# Fitting a helical minibinder to a nitroreductase surface

The surface covered by this binder belongs to a nitroreductase from the Terrabacteria group. It consists of a helical stretch with exposed phenylalanine, methionine and leucine side chains, bordered by charged residues and neighbouring loops. A 68-residue minibinder lays two helices across it.

Target sequence: MSNLHERNDVDVTNRDTYDLENKAAFKKQMDMLNPPVIQEFRASDGKIGGQFTGHDILLLHTIGAKSQQPRINPVGYVPYGDAILIIASKGGAPTNPDWYYNILAHPEVELEVGTERFKAHARITEGEERDRLFAIFTNKEPGMGEYQTHTTRLLPVIVLTRI

Starting binder sequence: MSIIERNLEILKEIEKGILEVFDDMLENAKSEEDRKRAYEFKDEMLGDLQDKRNQYFDLYPELSEKYR

Structure prediction before any mutation:
């Protein structure tokens, strides 16, 4: 029946339904645009080329603090006993990377390290502990020390512990 | 053009689409409530879009100025 109004559809096509359909469509489009480096990591058992050649890289899985959507970031790491160190460097940019704020909101994360995937707890360090762990990290990864010289913010050092 | 820059260009097109839907919502708004919903849609979608762009900028900070 081709009538002038959508009978039962009025309640379904109300403002809330319209907003939800548009939001879902845009979120789906954005979800298809993950950075290609993630695919390379998985295909290579964690060995990424280019700027990451010769560095230990993990995939950090977080929940977007604003979007509540899953996010995945390749991050350089240093082993530290049974834990893992990462630094929120963003190449020395003046602001923290978004994944830093994601772990503040949701500190239980997932990691892909080599071929393993497991849950971890992220603990942000401060003061003398932060400085000591930063030195440990930069002893293995001296380029991180250079990044610290590009900004006035103290680069956050995070301890990841398998849970 | 690299695949990274191609994806960032696609995100620009998605931004344009979000703004077009927002403009359409305002054009068809019949109440103050309708206008509020339009702005809430825009703010949420542009926030989500910025989160996605920041995923790229965390990896490639040198591209943030060109593609902001």
């Amino acid at each position: 029946m081709s009538n002038l109004h959508e009978r039962n559809d009025v309640d379904v096509t109300n403002r809330d339904t319209y907003d939800l359909e548009n939001k879902a469509a845009f979120k789906k489009q954005m979800d298809m645009l993950n950075p290609p480096v993630i695919q390379e990591f998985r295909a290579s058992d964690g060995k990424i080329g280019g700027q990451f050649t010769g560095h230990d890289i993990l995939l950090l899985h977080t929940i977007g603090a604003k979007s509540q959507q899953p996010r995945i970031n390749p991050v350089g790491y240093v082993p530290y006993g049974d834990a893992i160190l990462i630094i929120a460097s963003k190449g020395g940019a003046p602001t923290n990377p978004d994944w830093y704020y994601n772990i503040l909101a949701h500190p239980e994360v997932e990691l892909e390290v080599g071929t393993e995937r497991f849950k971890a707890h992220a603990r942000i360090t401060e003061g003398e502990e932060r400085d000591r762990l930063f030195a440990i990290f930069t002893n293995k990864e001296p380029g991180m020390g250079e990044y610290q010289t590009h900004t006035t913010r103290l680069l956050p050092v995070i301890v990841l512990t398998r849970i | 053009m690299s695949i990274i820059e191609r994806n960032l260009e696609i995100l620009k097109e998605i931004e344009k689409g979000i703004l077009e839907v927002f403009d359409d919502m305002l054009e068809n708004a019949k109440s103050e409530e309708d206008r509020k919903r339009a702005y809430e849609f825009k703010d949420e979608m542009l926030g989500d879009l910025q989160d996605k762009r920041n995923q790229y900028f965390d990896l490639y900070p040198e591209l943030s100025e060109k593609y902001r």

All structures and binding effects here are computed, and only experiments could confirm them.

At the start, the binder's first helix rests against target F26, M30 and L33. Its second helix forms salt bridges with target K23 and K27 and reaches target P35 and P74. Each trial mutates the running best and is compared with it, and only an improvement is carried forward.

## The surface around target L33 and R71

In trial 1, Q55E gives a better predicted binder. Binder Q55, on the second helix, only grazes the target, whereas glutamate lies against target R71 and forms a salt bridge. Adding a complementary charge with little change in size probably explains the gain. Q55E enters the running best.

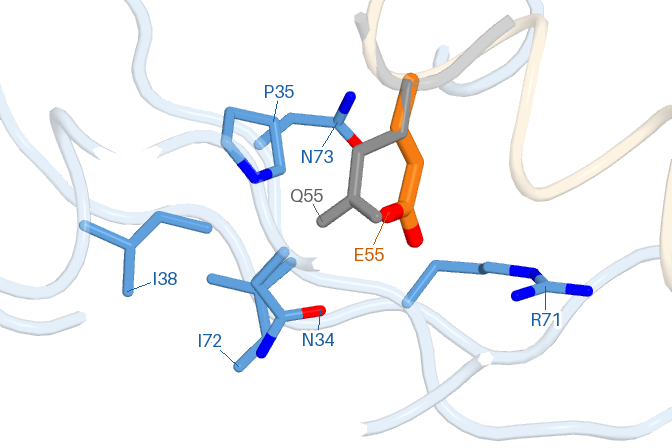
Q55E, with the old side chain gray, the new one orange, and target residues including N34, P35 and R71 blue. Here and below, any dashes link polar atoms that lie close in one sampled model; the text goes by what most predictions agree on, which may be fewer bonds.

In trial 2, D58H+L59Y is predicted to bind far worse. Binder D58 touches target P97 and hydrogen-bonds to the backbone of target D98, while histidine hardly reaches the target. Binder L59 sits against target P35 and P74, but tyrosine meets target F52 instead, and the binder shifts. Either loss could be responsible.

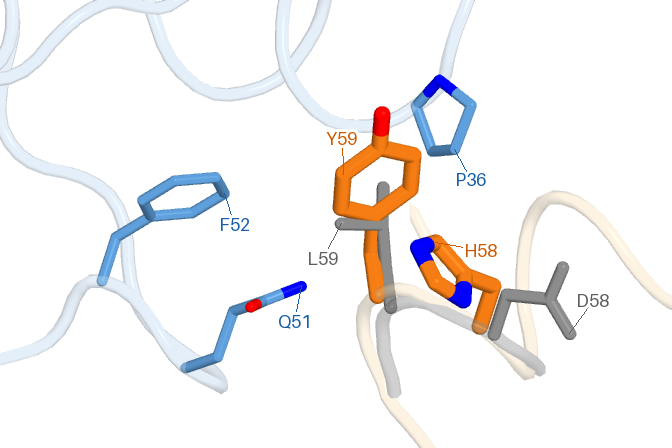
D58H+L59Y near target P36, Q51 and F52, with the old binder overlaid on the new pose.

Trial 3, L11R, is predicted to be strongly deleterious. Binder L11, on the first helix, makes a hydrophobic contact with target L33. The arginine variant cannot be placed reliably, so its contacts are unknown, but a long, charged side chain plausibly suits this nonpolar patch poorly.

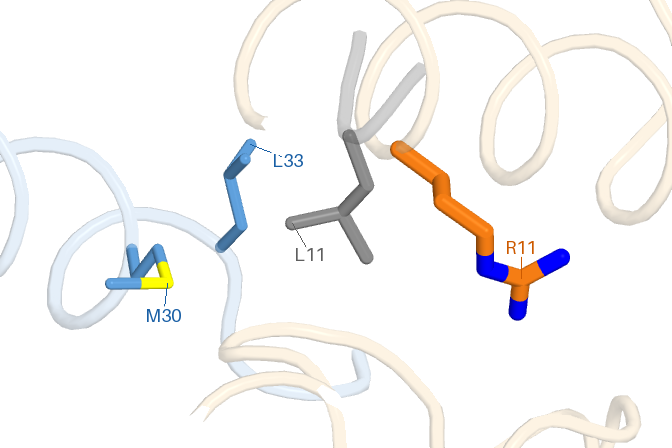
L11R overlaid on the earlier pose, beside target M30 and L33.

D51E+Y56F, in trial 4, makes a poorer predicted binder. Glutamate at binder position 51 preserves the hydrogen bond to target S67 and the salt bridge to target R71. Phenylalanine at 56 stays against target L33 and P35 but loses tyrosine's hydrogen bonds to the target backbone at L33 and N34. The missing hydroxyl is the likelier cause, although this pair cannot establish it.

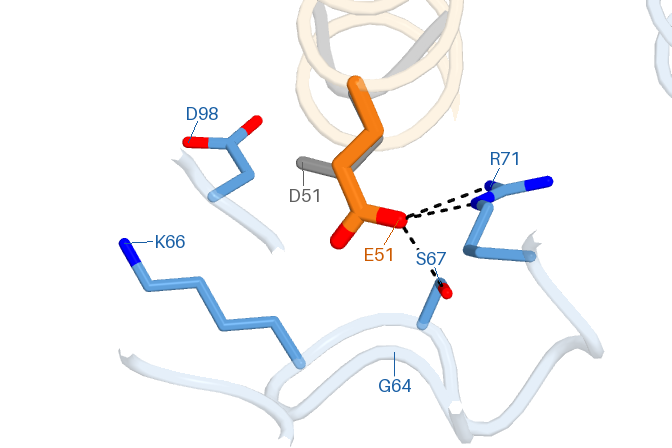
D51E among target residues including S67, R71 and D98.

In trial 5, K52S is predicted to bind much worse. Binder K52 lies along target M30 and hydrogen-bonds to its backbone and to target N34, despite the nearby positive charge of target R71. No dependable pose emerges with serine, which is probably too short to supply these contacts.

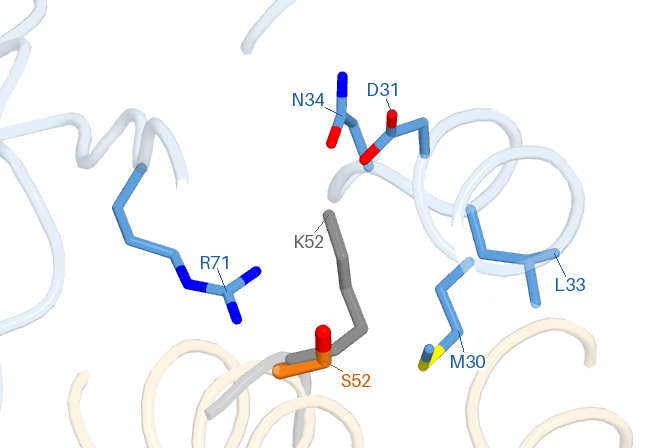
K52S overlaid on the earlier pose, near target M30, N34 and R71.

Trial 6, L8F, is predicted to be deleterious. Neither side chain at this first-helix position keeps a contact with the target. Elsewhere, binder N54 loses its hydrogen bond to target D98, but the contacts offer no direct explanation.

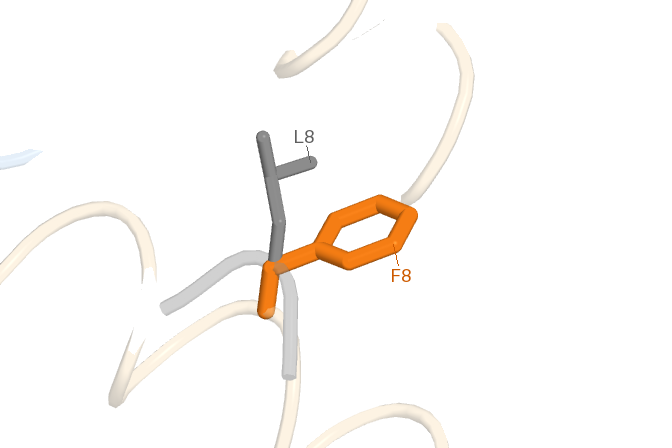
L8F, with no target residue near enough to draw.

## The second helix over target F26 and M30

In trial 7, D48Y is predicted to be roughly neutral and is not retained. Binder D48 forms a salt bridge with target K27 and touches target M30. In a shifted pose, tyrosine instead rests against target F26 and Q69, hydrogen-bonding to the latter. The new interactions appear to balance the lost ones.

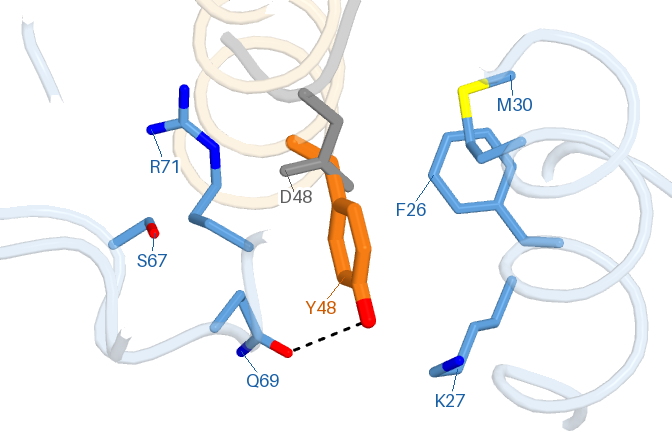
D48Y with target residues including F26, K27, M30 and Q69.

K52D, in trial 8, yields a far poorer predicted binder. Aspartate might be expected to attract target R71, yet the variant has no reliable placement. Both short replacements thus fare badly, suggesting that lysine's reach and its hydrogen bonds to target M30 and N34 outweigh any charge repulsion.

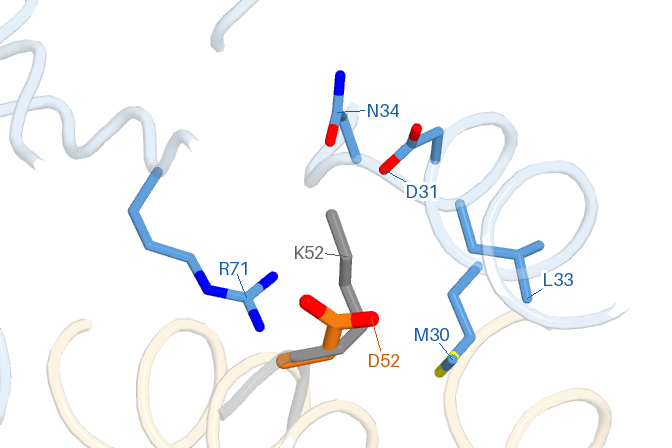
K52D overlaid on the earlier pose, near target M30, D31, N34 and R71.

In trial 9, L49V is predicted to bind better. Binder L49 contacts target M30, while valine contacts both F26 and M30 of the target. Binder L11 also reaches target M30, and binder D48 gains a salt bridge with target R71, although some first-helix contacts disappear. The smaller hydrophobic side chain may let the helices settle more snugly. The running best now carries Q55E+L49V.

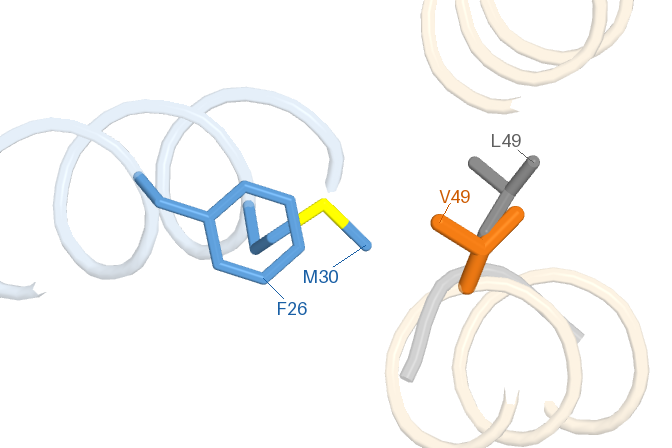
L49V beside target F26 and M30.

## The far end of the second helix and its neighbours

Trial 10, F57L, gives a poorer predicted binder. Binder F57 only brushes target K90, and leucine makes no lasting contact. The pose moves, and binder D58 loses its contacts with target P97 and D98. The aromatic ring may help position this end of the helix.

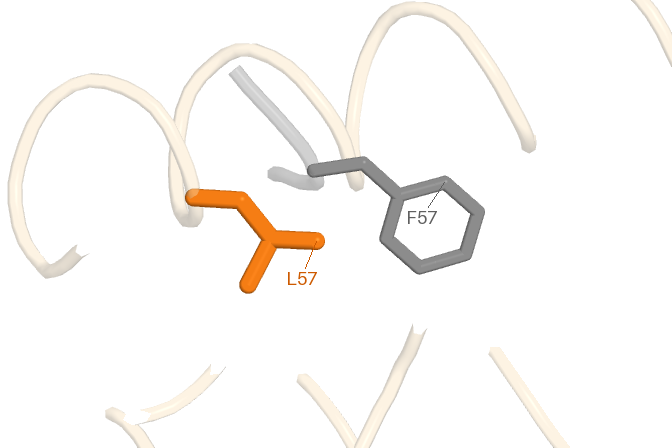
F57L, with no target residue close enough to show.

In trial 11, F41Y+L59Q is predicted to be strongly deleterious. Binder F41 has no stable target contact in the running best, while tyrosine hydrogen-bonds to the backbone of target L20. Glutamine at binder position 59 keeps target P74 but loses target P35 as the binder shifts. A polar amide may suit these prolines less well than leucine, though the two effects cannot be separated.

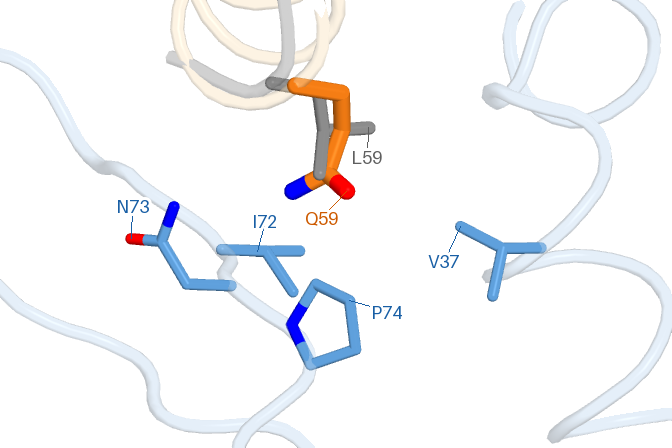
L59Q near target V37, I72, N73 and P74, with the old binder overlaid on the new pose.

Y56F alone, in trial 12, is predicted to bind far worse. The ring still lies against target L33, N34 and P35, but the hydrogen bonds to the target backbone at L33 and N34 vanish. Because only a hydroxyl is removed, this supports the inference from trial 4 that those bonds help secure this pose.

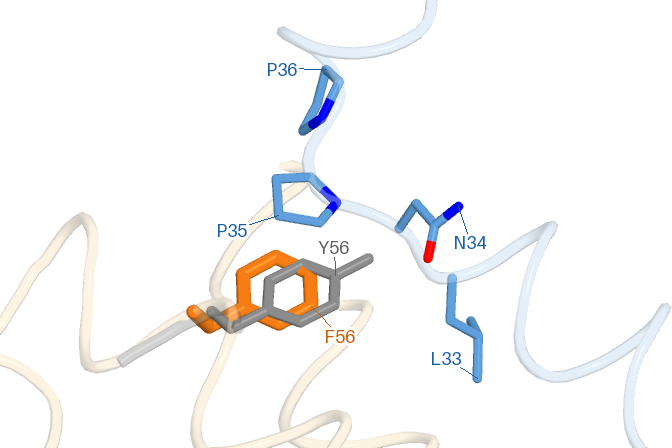
Y56F against target L33, N34, P35 and P36.

In trial 13, N7S+E40D makes a much poorer predicted binder. Binder N7, on the first helix, rests against target L33, which the shorter serine scarcely reaches. Neither acid at binder position 40 holds a target contact. The pose shifts, and binder Y56 loses its hydrogen bond to target N34. Looser packing around target L33 is a plausible cause, but E40D may contribute, since aspartate favors helices less than glutamate does.

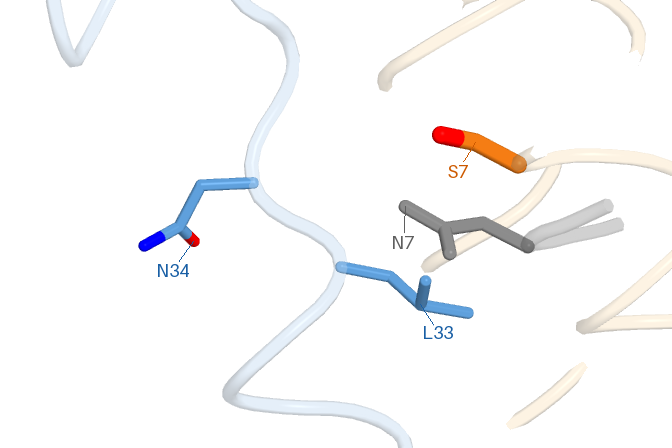
N7S beside target L33 and N34.

F22K+Y60F, in trial 14, is predicted to be beneficial. Binder position 22 has no steady contact before or after. Binder Y60, in the loop after the second helix, only skims target Q51, whereas phenylalanine nestles among target I48, G49, F52, H55 and I57. Losing the hydroxyl probably lets the ring occupy this largely nonpolar site, although F22K is not tested separately.

The binder also moves: its I3 meets target V37 and E40, while its D48 loses the salt bridge to target R71. Both mutations join the running best.

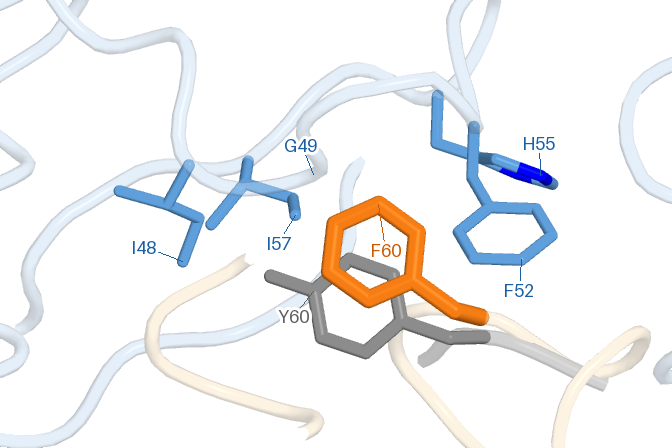
Y60F among target I48, G49, F52, H55 and I57, with the old binder overlaid on the new pose.

In trial 15, N54Q+L59Y is predicted to bind much worse. Binder position 54 trades target K90 and G91 for target R71. Binder L59 now touches target I57, P74 and V75, of which tyrosine keeps only P74, and the pose shifts. Every variant replacing L59 has fared badly, which suggests that leucine fits well, but each also carries a second mutation.

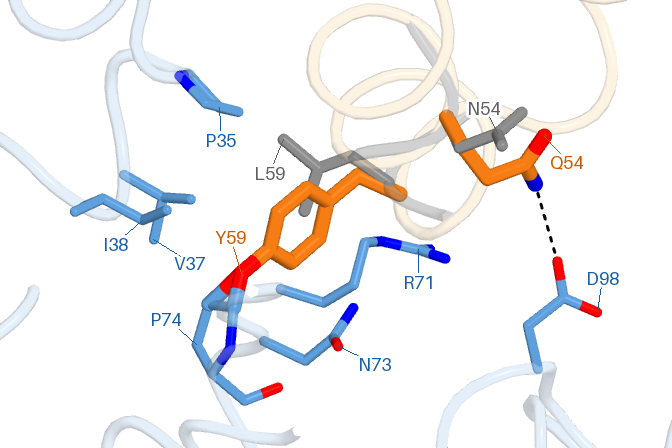
N54Q+L59Y near target residues including R71 and P74, with the old binder overlaid on the new pose.

## Facing the target's amino-terminal region

Trial 16, E13R, is predicted to be highly deleterious. Neither residue at this first-helix position contacts the target consistently, yet the pose changes and binder S2 and I3 lose contacts with target G49, V37 and E40. The charge reversal may act indirectly, as local contacts do not explain the result.

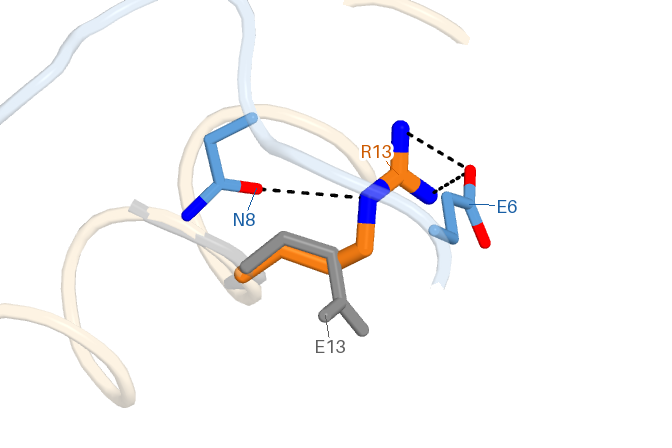
E13R near target E6 and N8, with the old binder overlaid on the new pose.

In trial 17, E44N is predicted to bind about equally well, leaving the running best unchanged. Binder E44, on the second helix, touches target L20 and forms a salt bridge with target K23. Asparagine hydrogen-bonds to the same lysine, so a neutral polar partner seems sufficient.

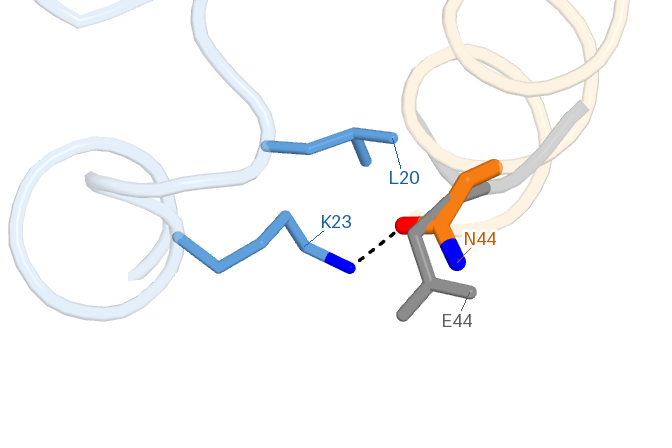
E44N beside target L20 and K23.

R6T+I18A, in trial 18, gives a better predicted binder, and both mutations are kept. Neither residue at binder position 6 makes a lasting target contact. Binder I18 touches target Y18 and F26, while alanine retains only F26. Meanwhile, binder V49 regains target F26, and binder R37 forms a salt bridge with target D19. Less bulk at position 18 may allow a closer fit, but the gain cannot be assigned to either mutation alone.

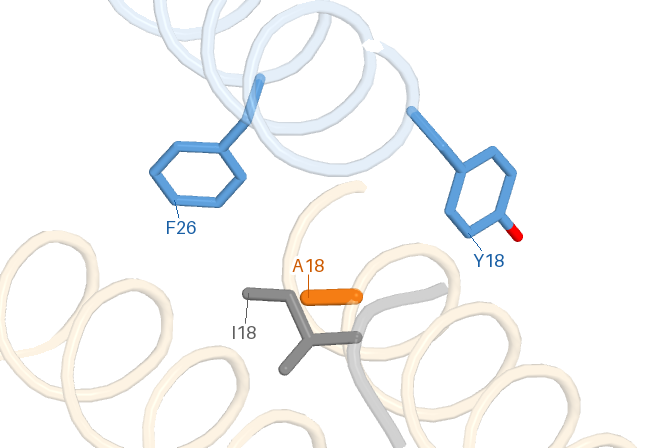
I18A beside target Y18 and F26.

## The interface as a whole

The best design overall carries R6T+I18A+F22K+L49V+Q55E+Y60F. It is predicted to bind far better than the starting design, and its interface is modelled with confidence.

Final binder sequence: MSIIETNLEILKEIEKGALEVKDDMLENAKSEEDRKRAYEFKDEMLGDVQDKRNEYFDLFPELSEKYR

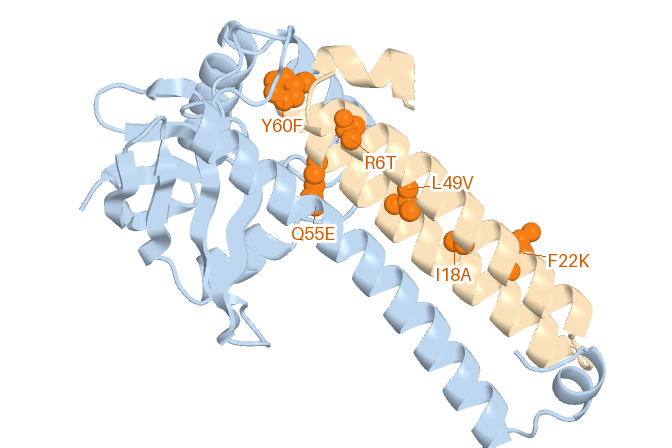
The final complex, with the target pale blue, the binder pale orange, and side chains that differ from the start as orange spheres.

The predictions favor a binder that covers two hydrophobic regions. Target F26, M30 and L33 take nonpolar side chains at binder positions 11, 14, 18, 45 and 49, with compact valine favored at 49 and possibly alanine at 18. In the second region, binder F60 sits among target I48, F52 and I57, and binder L59 covers target I57, P74 and V75.

Around these regions, the predictions favor complementary polar groups. Binder R37 pairs with target D19, binder D51 pairs with target K90, and binder D58 hydrogen-bonds to the target loop from S89 to G91. Target K23 accepts glutamate or asparagine at binder position 44. Binder E55 and the hydroxyl of binder Y56 are favored in the earlier pose, although neither keeps a steady contact in the final one.

The changes to avoid are arginine at binder position 11, short side chains in place of K52 and, less certainly, polar or bulkier replacements for L59. Binder L8, E13 and F57 also call for caution, since mutating them is predicted to weaken binding even though their side chains make little direct contact.